Biochemist: An arginine on one of the target's helices lies against both CDR1 and CDR3 of this nanobody. The target is a DUF2007 domain-containing protein from Bacillota.

Target sequence: MNCPECDSNLYDVNHPCPKCGLDLSRSAWVVIATITPPEDAVLESLIQSFGIPVRLIHSVGSVLGLAIGPLGEVKIAVPEQYAARVRQLLAAEAEERS

Starting nanobody: DVQLVESGGGSVQAGGSLRLSCAASGKISSILTMGWFRQAPGKEREGVAAGITVLGRTYYADSVKGRFTVSLDNAENTVYLQMNSLKPEDTALYYCAASYQIIFSFSDADEIDYWGQGTQVTVSS

Here is the predicted structure of the unmutated complex.
């Protein structure tokens, strides 16, 4: 994944950027979608293709892969530093497809 | 910020049709879902319909499926609600709503970032 400030490769979110020192482990994560499978996997892959870290948040703890109430909904979150970029990229992608 | 301006409300007899419009202006480039809520007197505000710019999806409440159609005009930043076969129970204040999230079930007001002032729809029997 790439640092949002300097575009360097990041090892993971738990290590500060080796070039600029940005520490994503201390970031707030903002929800940018509340959706259901299988579109959660599609959107996760798309955001990852931008080089942006993404987390999937199930509304309750999963047991045997089951989601509980509102059934099947998944929240998709990104670090706050990426949020505006993600929204703009997603909006631009939708216009190209329409 | 974002401004939402509704129009097209009015009075109509049961079985009639209305078309609502909501024009968005301001910092709208990050808006990912637009749609409609409604609130009848003495009732909770409820989601009606929404269009999602990404994924090409729409949402409809069960009570309006087959009668209402939501559409988005991305070039004009406008969401429309075509309401056909109107019933007296559709009488409500209709609010345009916009969110920075992609939202599949447009029913939780807490996920909405901007609201219009509302336009009244009255359906007489």
């Amino acid at each position: 994944m790439n640092c949002p400030e300097c575009d360097s490769n990041l090892y993971d979110v738990n290590h500060p950027c080796p070039k600029c020192g940005l520490d994503l482990s201390r970031s707030a994560w903002v929800v940018i979608a509340t959706i259901t499978p299988p579109e959660d996997a599609v959107l996760e892959s798309l955001i990852q293709s931008f080089g942006i870290p993404v987390r999937l948040i199930h509304s309750v703890g999963s047991v045997l892969g089951l989601a509980i109430g509102p059934l099947g909904e998944v929240k998709i979150a990104v670090p706050e530093q990426y949020a505006a970029r993600v929204r703009q990229l997603l909006a631009a992608e939708a216009e190209e497809r329409s | 910020d974002v401004q939402l301006v509704e129009s097209g409300g009015g009075s109509v007899q049961a079985g009639g049709s209305l078309r609502l419009s909501c024009a968005a202006s301001g910092k709208i480039s990050s808006i990912l879902t637009m749609g409609w809520f409604r609130q009848a007197p003495g009732k909770e505000r409820e989601g009606v319909a929404a269009g999602i710019t990404v994924l090409g999806r729409t949402y409809y409440a069960d009570s309006v499926k087959g009668r209402f159609t939501v559409s988005l005009d991305n070039a004009e930043n406008t969401v429309y609600l075509q309401m056909n076969s109107l019933k007296p129970e559709d009488t409500a204040l209709y609010y345009c709503a916009a969110s920075y999230q992609i939202i599949f079930s447009f029913s939780d007001a807490d996920e909405i970032d901007y609201w219009g002032q509302g336009t009244q729809v009255t359906v007489s029997s």

Structural biologist: That is the target's R87, numbering each chain sequentially. Nearby, CDR3 pairs backbone to backbone with the target strand at I32 and T34, while CDR2 reaches the target's E39 and L90. All structures and changes in binding here are computed, not measured.

Biochemist: Beginning with that nanobody as the baseline, how does Y100->G/F104->Y affect recognition?

Structural biologist: Predicted recognition suffers. Y104 preserves the old contacts, but G100 keeps only the backbone hydrogen bond to target R87, and binder S30 loses that arginine too. Leaving R87 less covered may be the cost.

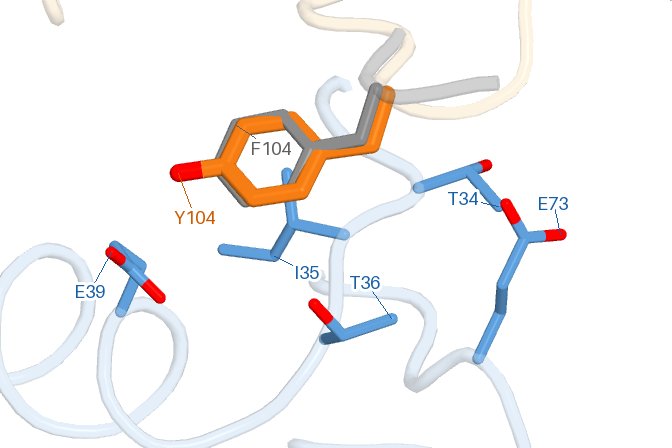
F104->Y beside target T34, I35 and E39, with the old side chain gray, the new one orange and target residues blue. Here and below, any dashes link polar atoms that lie close in one sampled model; the text counts only contacts that most of the models share.

Biochemist: Is S29->Y/Q101->F an improvement on the baseline?

Structural biologist: No, a large predicted step backward. Q101 lay against target V31 and I32 and hydrogen-bonded to T34, a bond phenylalanine's side chain cannot make. The mutant has no reliable modelled pose, so the cause stays uncertain.

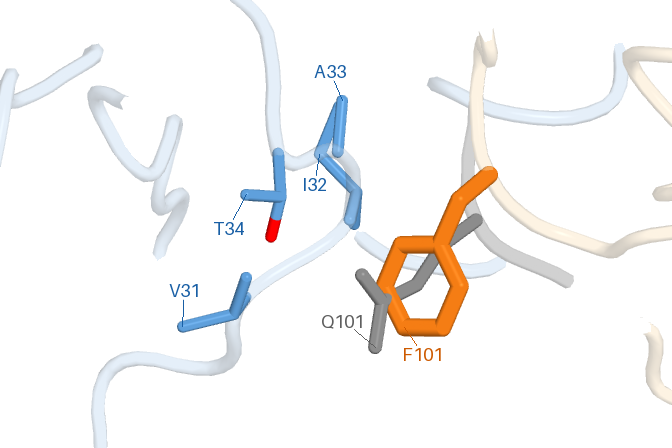
Q101->F near target V31, I32 and T34.

Biochemist: How would you describe the impact of S30->T/Y100->L?

Structural biologist: Positive, most likely, and this becomes the baseline. Threonine, with its extra methyl, touches target Q88 as well as R87. Leucine retains tyrosine's packing and backbone bond with R87. Neither mutation can take sole credit.

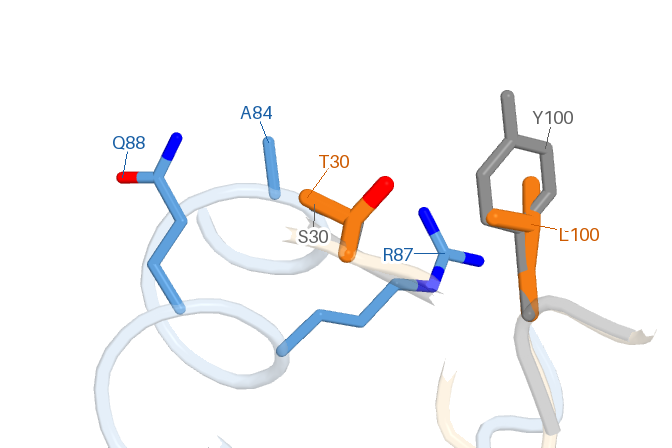
S30->T/Y100->L beside target R87 and Q88.

Biochemist: Would L55->F/I103->L leave binding unaffected?

Structural biologist: No, predicted binding rises, and both are carried forward. Position 55 still rests on target E39, and 103 still only grazes T34. The ring may cover more surface, but the contacts don't explain the gain.

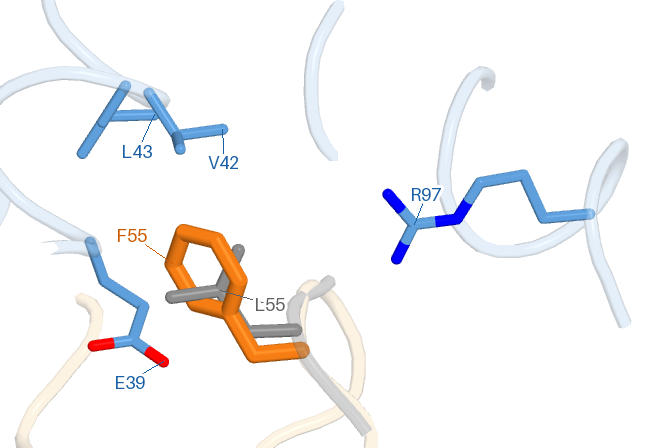
L55->F near target E39, V42 and L43.

Biochemist: What verdict would you give I102->W/S105->H?

Structural biologist: Very unfavourable; computed binding falls sharply. Tryptophan keeps the strand pairing but trades target I35 for L90, and binder F104 loses target E39. H105 gains a hydrogen bond to target E73, yet I suspect the indole is too bulky for isoleucine's niche.

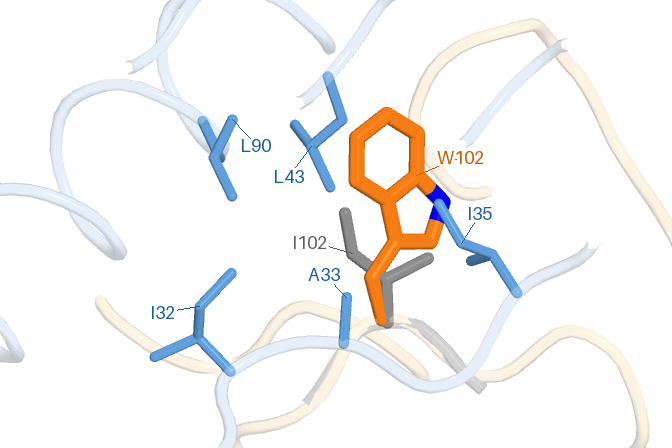
I102->W among target A33, I35, L43 and L90.

Biochemist: What does S29->F/T30->S do to recognition?

Structural biologist: It looks essentially the same in the prediction, so the baseline stays. F29 reaches target Q88, which serine hardly touched, and position 30 still meets R87. An added contact need not bring a gain.

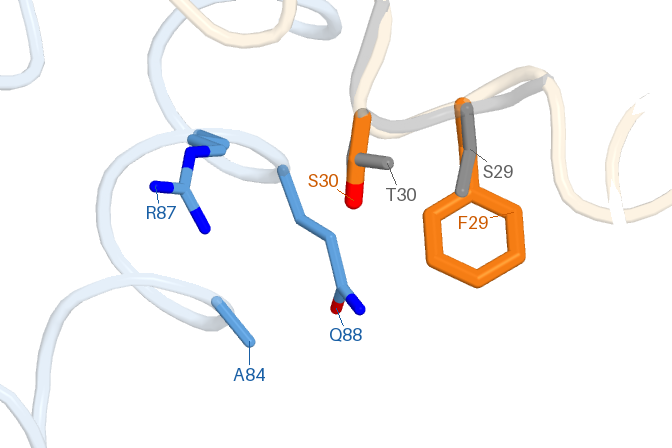
S29->F/T30->S beside target R87 and Q88.

Biochemist: Does S29->N/V54->L improve on the baseline?

Structural biologist: Yes, a predicted improvement, and our new baseline. N29 settles against target Q88. Position 54 gives up target L90 and a backbone bond to R97, instead lying along E93, A94 and R97, while binder T53 picks up A94. Leucine's longer reach plausibly suits this helix, whose charged side chains have nonpolar stems.

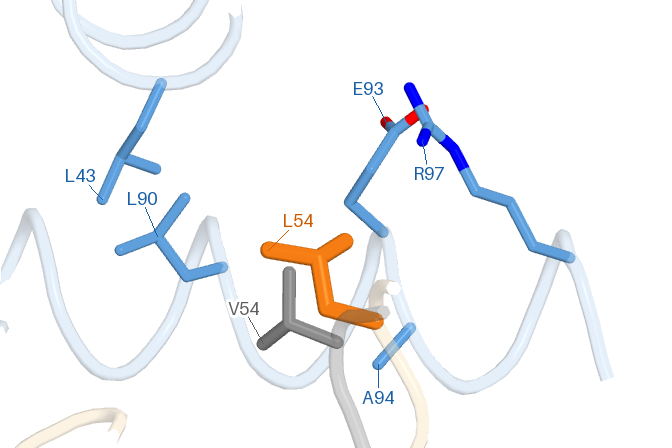
V54->L near target L90, E93, A94 and R97.

Biochemist: What is the impact of L32->I/F104->D?

Structural biologist: Strongly negative, most likely. The binder's new isoleucine keeps target R87 but loses L90 and A91. D104 hydrogen-bonds to target T36, but forfeits the backbone pairing with T34 and puts negative charge near E39 and E73. Both poorer packing and repulsion could contribute.

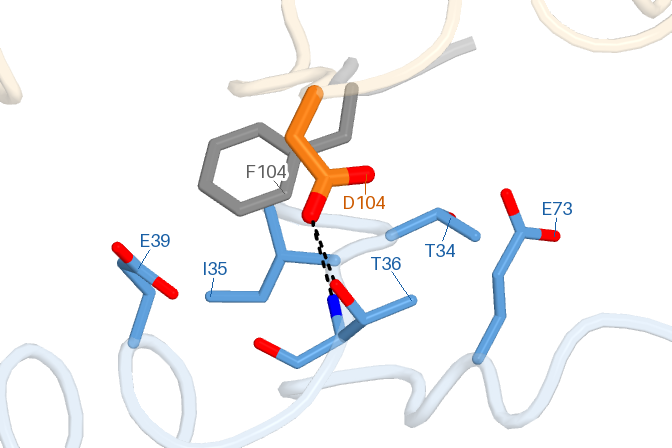
F104->D near target T34, T36, E39 and E73.

Biochemist: Is binding indifferent to Q101->T/L103->N?

Structural biologist: No, it is expected to drop. Position 103 remains peripheral, but T101 loses target V31 and the hydrogen bond to T34, perhaps because it is shorter. Binder I102 also loses target I35 and L43, and binder E111's salt bridge to target K75 breaks.

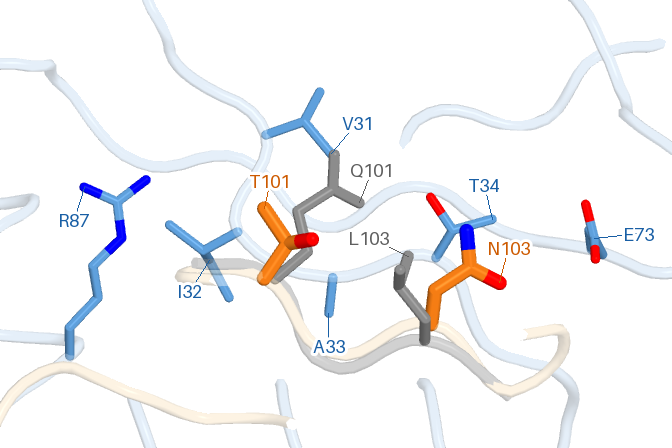
Q101->T/L103->N near target V31, I32 and T34.

Biochemist: Your verdict on T30->D/F55->Y?

Structural biologist: Unfavourable; modelled binding goes down. D30 stays on target R87 and hydrogen-bonds to Q88. However, F55 lay against target E39 and V42, whereas tyrosine makes only glancing contact. Its hydroxyl may be awkward to accommodate there.

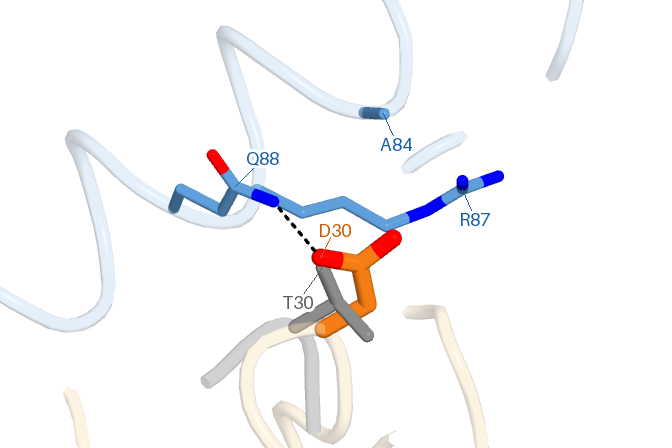
T30->D beside target R87 and Q88.

Biochemist: How does recognition respond to L100->Q/S105->N?

Structural biologist: It is predicted to stay about the same, leaving the baseline in place. Q100 loses the backbone bond to target R87 but still leans on it, suggesting that a polar side chain can serve. Position 105 only skims target E73 either way.

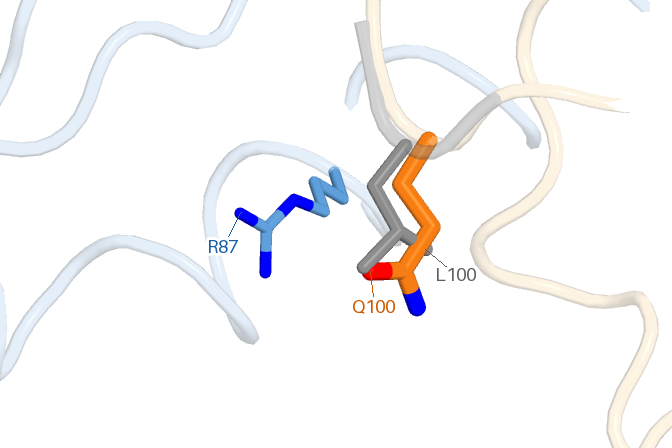
L100->Q beside target R87.

Biochemist: Would T53->R/Q101->L beat the baseline?

Structural biologist: No, a predicted step backward. R53 exchanges packing on target A94 for a salt bridge to E95. L101 keeps target I32 but loses V31 and, having no amide, the T34 hydrogen bond. The new charge pair apparently doesn't compensate.

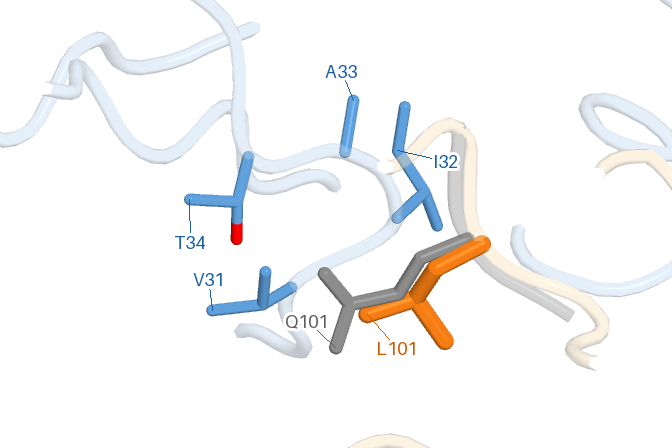
Q101->L near target V31, I32 and T34.

Biochemist: What impact do you expect from L54->T/L103->S?

Structural biologist: Strongly negative, most likely. Position 103 stays marginal, but T54 no longer lies along target E93, A94 and R97. Binder T53 loses target A94, and the salt bridge to target K75 goes. Threonine seems too short to fill leucine's place.

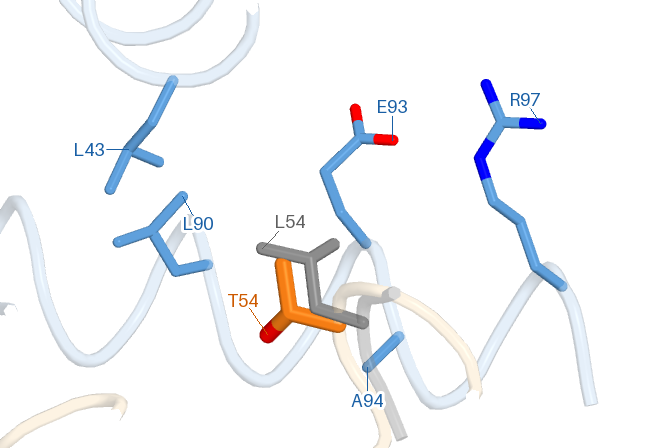
L54->T near target E93, A94 and R97.

Biochemist: Would binding be unchanged by L32->F/L54->S?

Structural biologist: No, predicted binding drops steeply. F32 retains target R87, L90 and A91, though binder N29 and T30 lose target Q88. S54, like threonine, only brushes the helix. That repetition points toward position 54, without clearing F32.

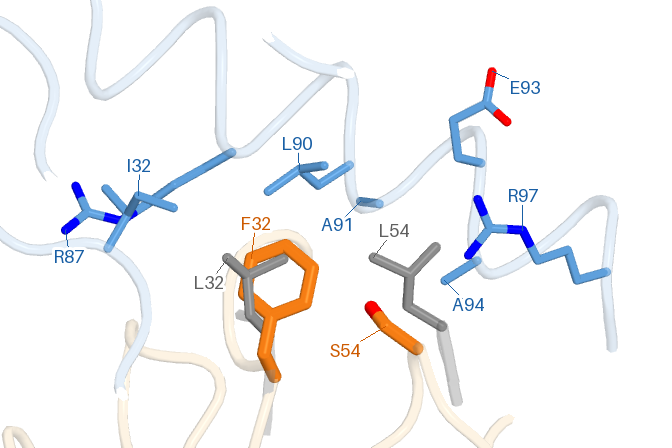
L32->F/L54->S along target R87, L90, A91, E93, A94 and R97.

Biochemist: How do you judge N29->Y/F55->D?

Structural biologist: Very unfavourable; computed binding goes far down, and no trustworthy pose emerges. Aspartate would replace a ring lying on target E39 and V42, so repulsion is plausible. But tyrosine, here replacing N29 at target Q88, was also in the earlier mutant without a reliable pose.

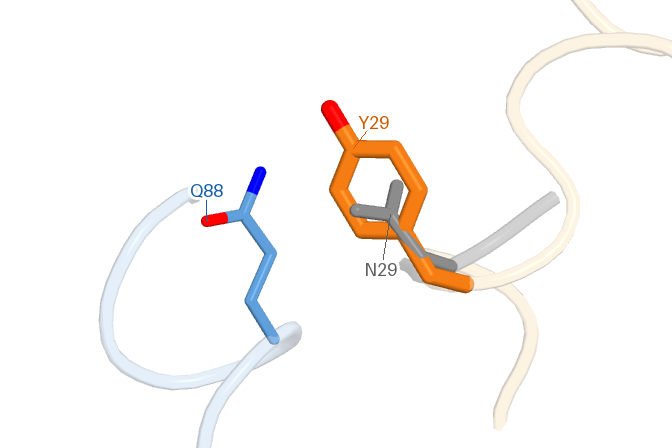
N29->Y near target Q88, with the mutant laid onto the baseline's pose.

Biochemist: What happens to recognition with T53->S/Q101->W?

Structural biologist: Predicted recognition suffers badly. S53 scarcely reaches target A94. W101 keeps target I32 but swaps V31 and the T34 bond for A83 and R87, while CDR1 loses contacts with target R87 and Q88. The indole may be crowding that loop out.

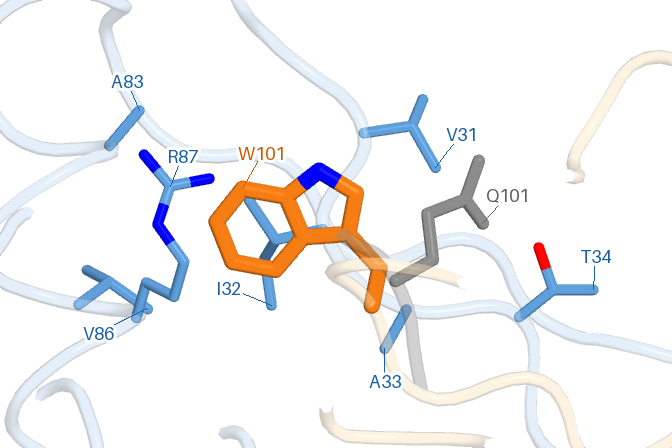
Q101->W among target I32, T34, A83 and R87.

Biochemist: Is T53->L/L100->D better than the baseline?

Structural biologist: No, it is predicted to be worse. L53 adds target A91 to A94, and D100 keeps the packing and backbone bond with R87, so the contacts leave this unexplained. Aspartate forms no modelled salt bridge to repay the cost of shedding water, which might matter.

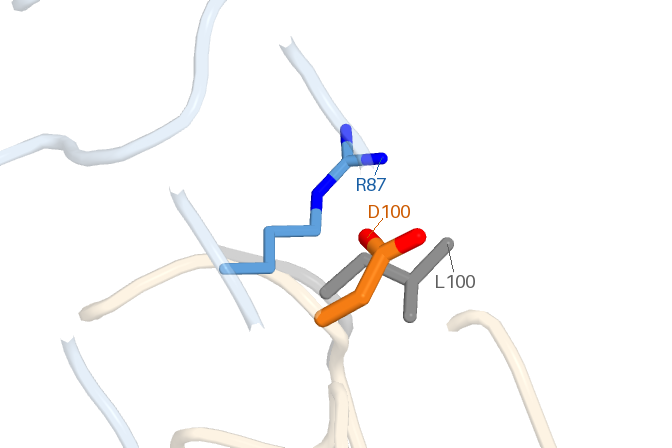
L100->D beside target R87.

Biochemist: And the impact of T30->S/S105->N on binding?

Structural biologist: Negligible, most likely, so the baseline stands. S30 keeps target R87 but loses Q88, and N105 remains at the fringe of target E73. Threonine's extra contact appears dispensable.

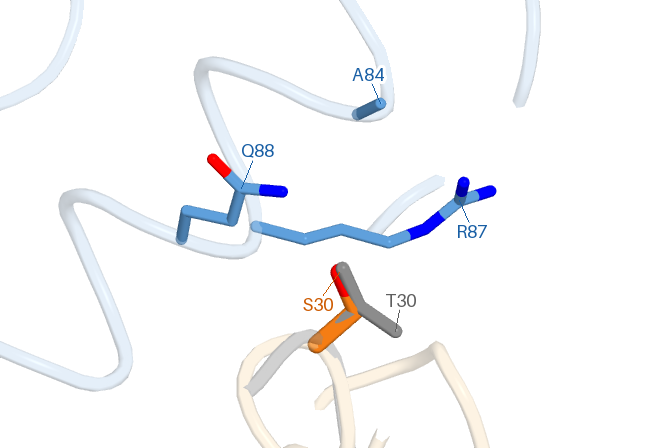
T30->S beside target R87 and Q88.

Biochemist: Which design comes out best overall?

Structural biologist: The one carrying S29->N/S30->T/V54->L/L55->F/Y100->L/I103->L. It is predicted to bind far better than the starting nanobody, with a confidently modelled interface.

Final sequence: DVQLVESGGGSVQAGGSLRLSCAASGKINTILTMGWFRQAPGKEREGVAAGITLFGRTYYADSVKGRFTVSLDNAENTVYLQMNSLKPEDTALYYCAASLQILFSFSDADEIDYWGQGTQVTVSS

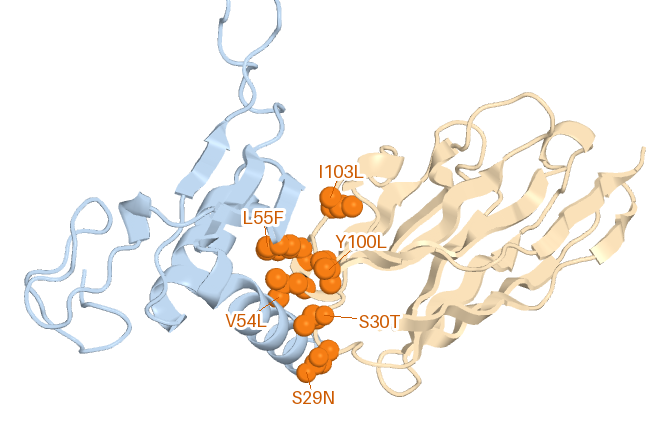
The final complex, target pale blue and binder pale orange, with side chains that differ from the start as orange spheres.

Biochemist: So what does this target want from a binder?

Structural biologist: Mutations came in pairs, so individual preferences are inferences. The predictions favor a CDR3 that pairs with the target strand through I102 and F104, with compact nonpolar packing at 102 and a ring at 104. Glutamine at 101 both packs and hydrogen-bonds to target T34, and every mutant replacing it fares worse.

Along the target's helices, they favor binder L32 against R87, L90 and A91, L54 against E93, A94 and R97, and F55 against E39 and V42. Position 100 suits an uncharged side chain long enough to lean on target R87. Binder R57 and E111 supply salt bridges to target E39 and K75, although neither is varied. Serine or threonine serves at 30, and serine or asparagine at 105.

The predictions argue against small polar residues at 54, tryptophan at 101 or 102, aspartate at 55 or 104 near the target's glutamates, and possibly tyrosine at 29. They also give little reason to trade close packing for a new hydrogen bond or salt bridge.